Client: My target is the PX domain of mouse phosphatidylinositol 3-kinase C2 domain-containing subunit gamma, with this sequence: LNKTRTIQRVTILGFSKTHSNLYLMEVTCSDNRRSLTKKSFEQFYRLHSQMQKQFSSLALPEFPHWWHLPFTDSDHKRIRDLSHYVEQVLRGSYEVANSDCVLSFFLSEHIQP

The starting design is an 86-residue minibinder: MKKLSELKIENPDLNINGKDAERIYNNSVAFGLPDKESGEIFYIARTESGGFPKGYYLFSKDSVKYFSSLEELFKYFDEKKKKRKQ

Structure prediction before any mutation:
Amino acid sequence: LNKTRTIQRVTILGFSKTHSNLYLMEVTCSDNRRSLTKKSFEQFYRLHSQMQKQFSSLALPEFPHWWHLPFTDSDHKRIRDLSHYVEQVLRGSYEVANSDCVLSFFLSEHIQP
Amino acid sequence: MKKLSELKIENPDLNINGKDAERIYNNSVAFGLPDKESGEIFYIARTESGGFPKGYYLFSKDSVKYFSSLEELFKYFDEKKKKRKQ
Repeated sequence: LNKTRTIQRVTILGFSKTHSNLYLMEVTCSDNRRSLTKKSFEQFYRLHSQMQKQFSSLALPEFPHWWHLPFTDSDHKRIRDLSHYVEQVLRGSYEVANSDCVLSFFLSEHIQP
Repeated sequence: MKKLSELKIENPDLNINGKDAERIYNNSVAFGLPDKESGEIFYIARTESGGFPKGYYLFSKDSVKYFSSLEELFKYFDEKKKKRKQ
């Protein structure tokens, strides 16, 4: 129980229009501690690529197709689609959801200058 | 939202003014948080340095509220959710 760093839930709270597709997320751990972290769409893409390489034999959630489109269209749809993707990652394969790459992605830095 | 320098500082013991709040907003990555019920967008910024109290600043329609910790910020959001369900 010394390292209970499993992720219970991730909620995408919002986005920054002034900085390259940054998303603010509320991360809830299994012990109900909550934190904030920020990630860009490019960082999500890199995570997805890393999971594909590490878990090549597993069916991974499909990454949102709009990642390369301008962020000026349907902010709610983008949040919804990214939220769905994250939920599928966390509620999918136990091996993926509890992998170091997924845990370090969501539990690393919370907010940076 | 009103002009940043005109926002009221909700924390009575916080020694910052509207211009300080504007500097915090402009020198931070501010995130817009859409409020589903009102359609209003709130903004949250975090500061680690720059001569202002470290923590989280929530910018709303006409005011700014400071939180010294994530726990206080989340507690505020949780309490607002309860009141809106009333």

How does it sit on the target?

Consultant: The prediction doesn't settle on a reliable placement, so its contacts are uncertain. Every structure and outcome we discuss is computed, and none is measured. Each round is compared with the baseline, meaning the best design so far.

Client: Would the binder bind better or worse after R46K?

Consultant: Neither; predicted binding is similar, so the baseline stays. This swap in the binder's second strand keeps a long, positively charged side chain, and the placement remains uncertain.

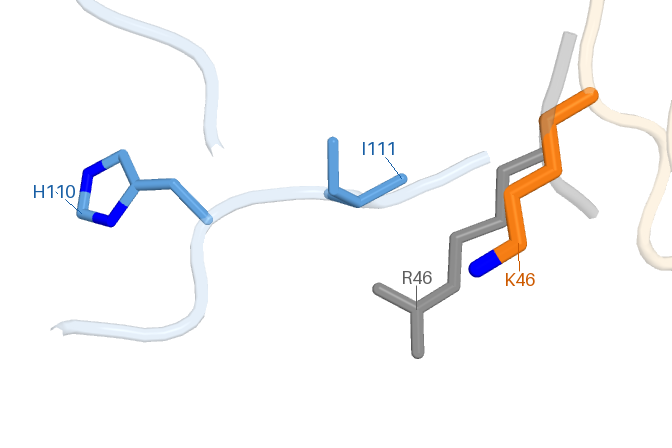
R46K near target H110 and I111, with the old side chain in gray, the new one in orange and target residues in blue. Throughout, dashed lines are the polar contacts of just the one model drawn; only those that persist from model to model count as bonds in the text.

Client: Is the binder improved by V29K with D78Y?

Consultant: It appears not; predicted binding worsens. The pair adds a positive charge to a binder loop and replaces an acid in the second helix with an aromatic ring. Neither design has a dependable placement, and I can't separate the effects of the two mutations.

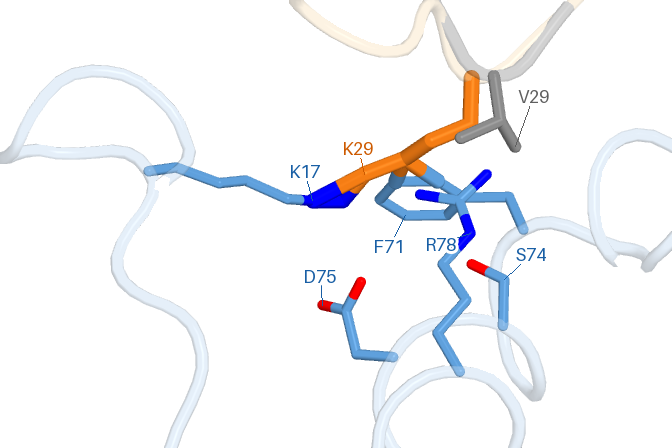
V29K, with the old binder laid onto the new pose, near target K17, F71, S74, D75 and R78.

Client: Would you rate P34R as positive, negative or null for affinity?

Consultant: Negative, most likely, going by the prediction. A rigid proline in the binder's first strand becomes a flexible, charged arginine. There are no trustworthy contacts to explain the decline.

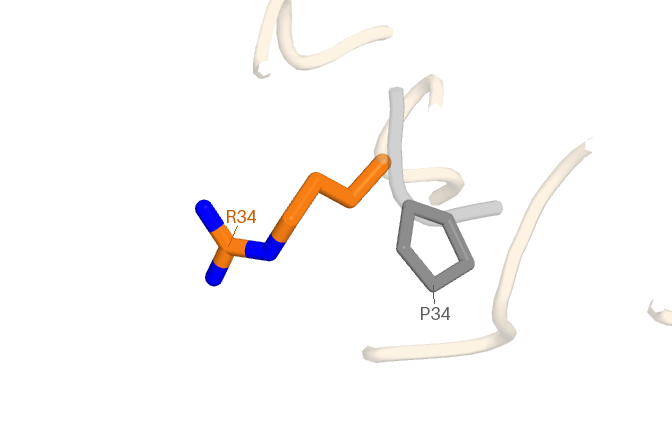
P34R, with the old binder laid onto the new pose and no target residue close enough to draw.

Client: What is the predicted consequence of L73M for binding?

Consultant: Decline. Methionine keeps this position in the binder's second helix hydrophobic but is unbranched and more flexible. With the placement still unresolved, the cause is unclear.

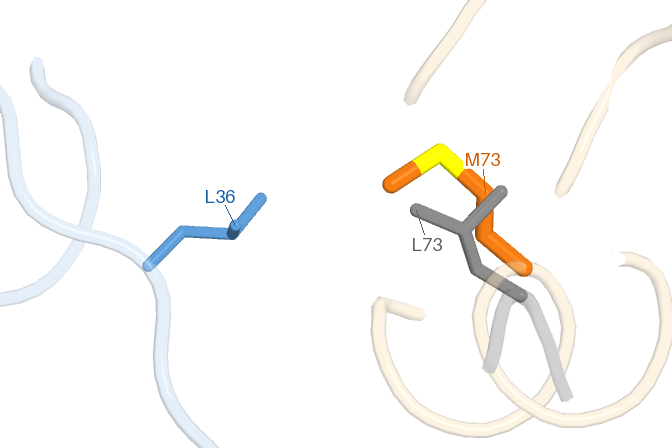
L73M near target L36.

Client: Does R46S strengthen binding?

Consultant: Yes, it is predicted to, and this becomes the baseline. The binder now has a definite placement, with its S46 just grazing target I111. Since lysine changes little here and serine helps, I infer that the benefit comes from removing bulk, positive charge or both.

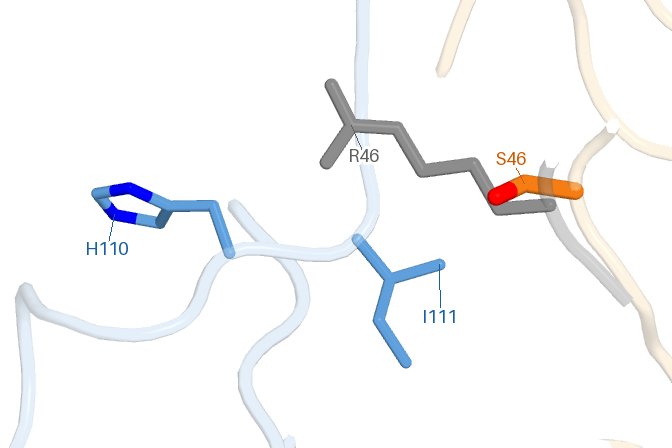
R46S near target H110 and I111.

Client: With S46 in place, is binding better or worse after V29E?

Consultant: Better, by prediction, so the baseline now carries R46S and V29E. Valine in this binder loop rests against target H19. Glutamate hydrogen-bonds to that histidine, lies against target L22 and forms a salt bridge with target K38. Those polar partners plausibly suit an acid well enough to outweigh a lost backbone hydrogen bond from binder A30 to target S16.

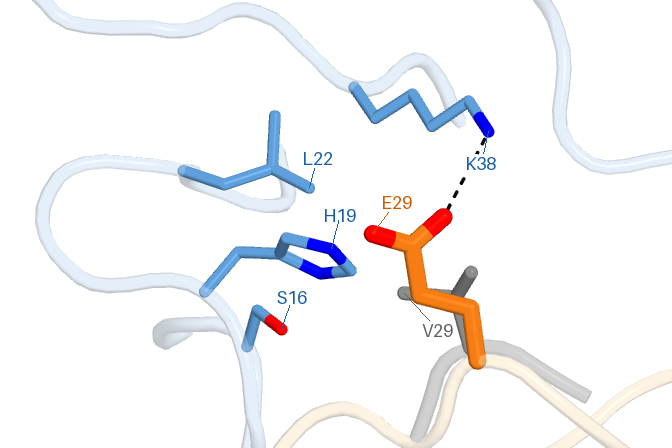
V29E among target S16, H19, L22 and K38.

Client: Does Y25P improve the binder?

Consultant: It appears not; predicted binding is far worse. Y25, in the binder's first helix, leans on target K17, whereas proline keeps no consistent contact. Binder A30 also loses touch with target K17, binder F31 with target Y23, and binder L70 with target S35. Proline cannot donate a helical backbone hydrogen bond, so it may distort the helix as well as removing the aromatic contact.

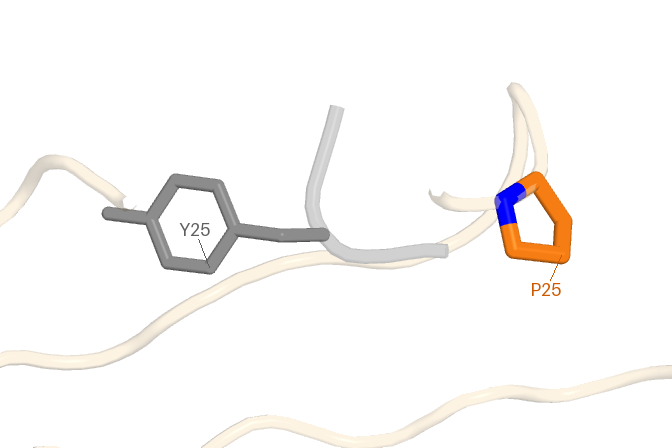
Y25P, with the old binder laid onto the new pose and no target residue within drawing range.

Client: Is F74E positive, negative or null for affinity?

Consultant: Strongly negative, the prediction suggests. From the binder's second helix, F74 covers target strand residues E26, R34, S35 and L36. With glutamate, the binder can no longer be placed reliably. Losing the broad ring probably hurts, and target E26 may repel the new acid despite the nearby arginine.

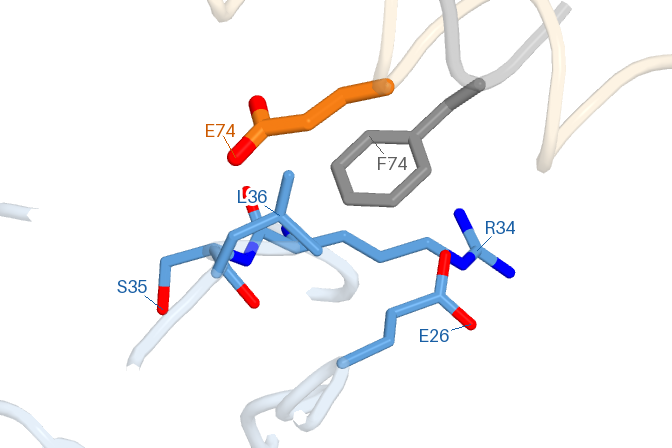
F74E beside target E26, R34, S35 and L36.

Client: What verdict describes predicted binding after I9F with F74E?

Consultant: Decline, and a large one. Binder I9 is a loop residue with no persistent target contact, while F74E again removes the ring from the target's strands, and the placement becomes uncertain. F74E does comparable harm alone, so all I can say of I9F is that it offers no rescue.

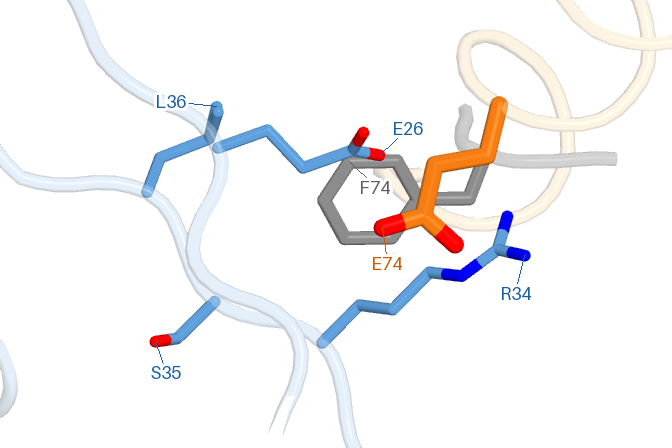
F74E in the variant also carrying I9F, beside target E26, R34, S35 and L36.

Client: Does I44W strengthen the interaction?

Consultant: No, modelled binding gets much weaker. I44, in the binder's second strand, only brushes target L24, and tryptophan leaves the complex without a settled arrangement. A light contact need not mean spare room: the large ring probably crowds the interface.

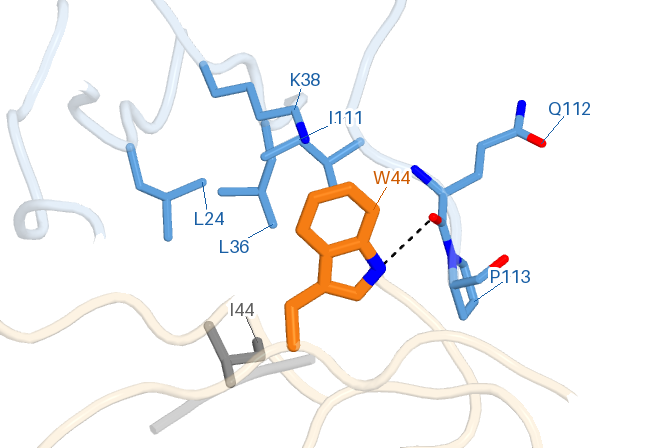
I44W among target L24, L36, K38, I111, Q112 and P113.

Client: Would binding be better or worse with L33Y and F74D?

Consultant: Far worse, according to the prediction. In the baseline, binder L33 in the first strand meets target L13, and binder F74 covers the patch around target L36. Both become more polar, and the placement turns unreliable. The aspartate is suspect given the glutamate result, but L33Y may contribute.

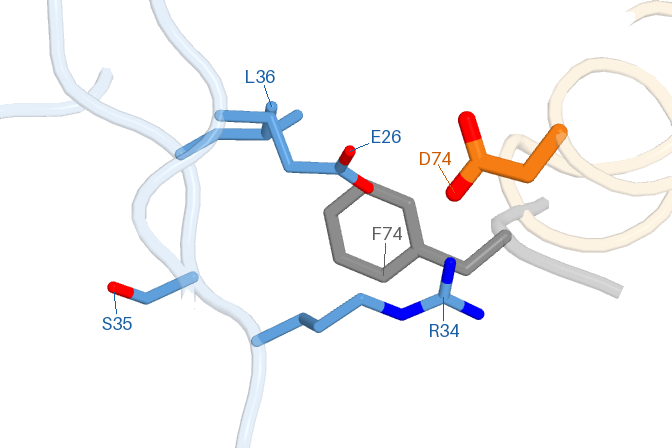
F74D beside target E26, R34, S35 and L36.

Client: Is the design improved by E29N with G32W?

Consultant: Apparently not; computed binding worsens. Binder N29 only skims target K38, giving up the salt bridge and the contacts with target H19 and L22. In the binder's first strand, W32 keeps glycine's backbone hydrogen bond with target F15 and adds packing against target F15 and K17. Meanwhile, binder A30 stops packing against target K17, and binder E48 against target P113. The losses may outweigh the gain, though neither mutation is isolated.

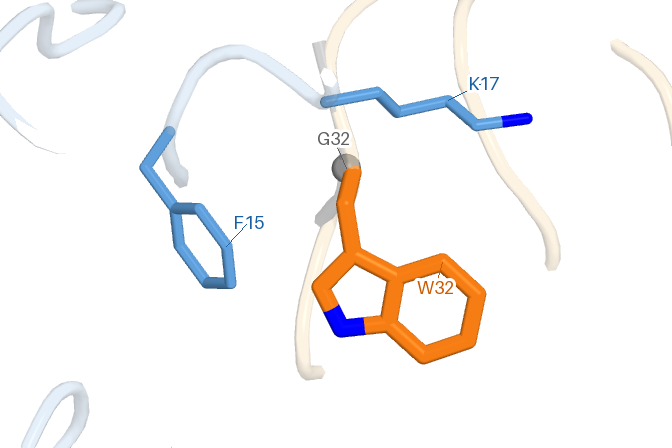
G32W beside target F15 and K17.

Client: How would you rate I44M for affinity?

Consultant: Negative, most likely, as modelled. Where isoleucine lightly touches target L24, methionine reaches target loop residues I111, Q112 and P113, and binder E48 loses its contact with P113. Extra contacts at one position don't guarantee a better design. Taken with the tryptophan result, this suggests that the compact, branched isoleucine fits better.

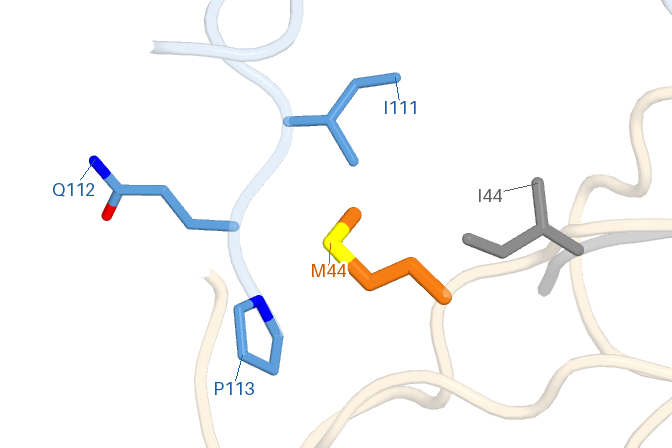
I44M, with the old binder laid onto the new pose, near target I111, Q112 and P113.

Client: What is the expected effect on binding of G32I with F74L?

Consultant: Decline. Binder I32 keeps the backbone bond to target F15 and adds packing against target F15 and K17. Binder L74 still meets target E26 and R34 but misses S35 and L36.

Elsewhere, binder Y25 gains a hydrogen bond to target K17, and binder E29 and F42 settle against target K38 and L24, respectively. However, binder F31 loses target L22 and Y23, and binder E48 loses target P113. Leucine's smaller footprint is a plausible cause, but the pairing leaves that open.

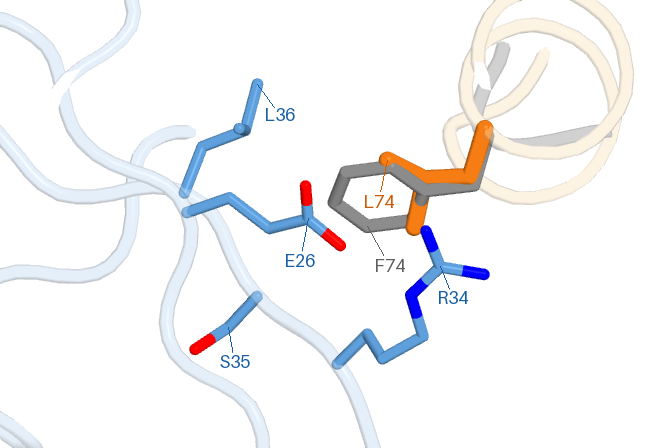
F74L beside target E26, R34, S35 and L36.

Client: Does F31K make binding stronger?

Consultant: No, predicted binding is far weaker. F31, in the binder's first strand, nestles among target F15, S16, L22, Y23, L24, K38 and I111. With lysine, no dependable placement remains. That site is largely hydrophobic and already borders a lysine, so it probably suits a ring much better than another positive charge.

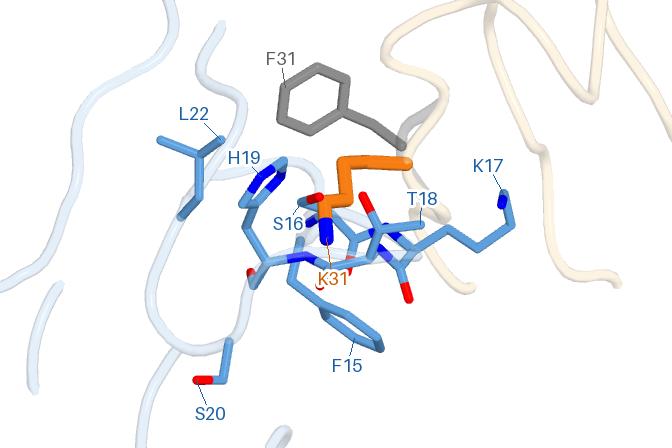
F31K, with the variant laid onto the earlier design's pose, near target F15, S16, K17, T18, H19, S20 and L22.

Client: Would the binder do better or worse with A30V and G32I?

Consultant: Better, in predicted binding, and both join the baseline. In the binder loop, V30 keeps alanine's backbone hydrogen bond and packing with target K17. Binder I32 preserves the backbone bond with target F15 and adds side-chain contact with target F15 and K17, which glycine cannot offer. Both new residues are beta-branched and favor an extended backbone, so they may also steady this strand pairing. The credit belongs to the pair.

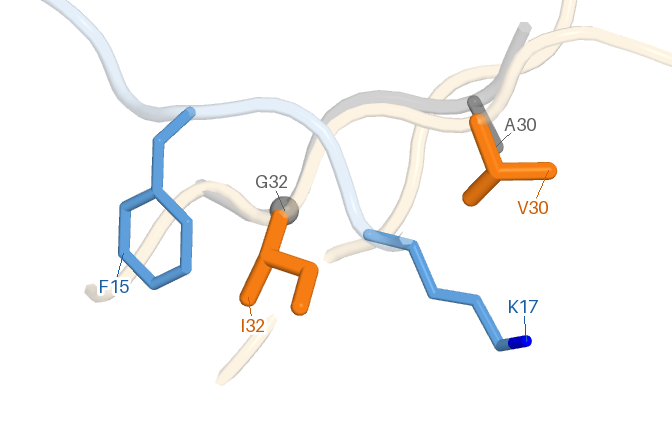
A30V and G32I beside target F15 and K17.

Client: Which design is best overall?

Consultant: The one carrying V29E, A30V, G32I and R46S. It ranks far above the start in predicted binding and has a confidently modelled interface. Its sequence is: MKKLSELKIENPDLNINGKDAERIYNNSEVFILPDKESGEIFYIASTESGGFPKGYYLFSKDSVKYFSSLEELFKYFDEKKKKRKQ

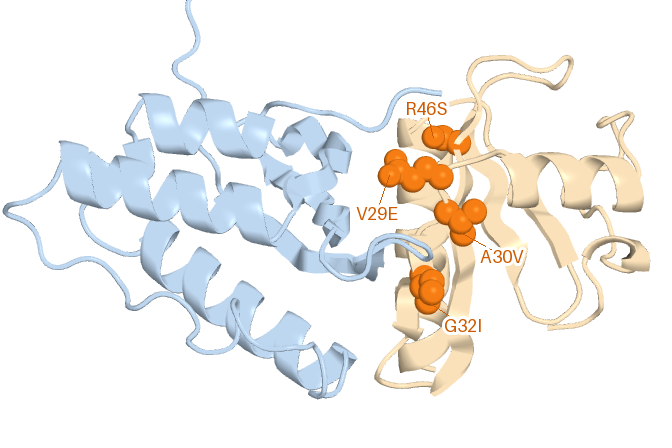
The whole final complex, with the target in pale blue, the binder in pale orange and side chains that differ from the start as orange spheres.

Client: So what does this target want from a binder?

Consultant: The predictions favor a binder segment that pairs backbone to backbone with target F15 and K17, here through the branched hydrophobics I32 and V30. They also favor two aromatic anchors: binder F31 in the site around target F15, L22, L24 and I111, and binder F74 across target E26 and R34 to L36. An acid at binder position 29 complements target K38, while compact side chains suit the second strand, with isoleucine at 44 and serine at 46. In the best design, that serine hydrogen-bonds to the backbone of target Q112.

Around this core, binder Y25, L33 and P34 rest against target K17, L13 and F15, respectively. Binder D78 forms a salt bridge with target R34, and binder Y56 hydrogen-bonds to the backbone of target I111.

On the binder, the predictions argue against charged replacements for either aromatic anchor, proline at 25, longer or bulkier residues at 44, and a long basic side chain at 46.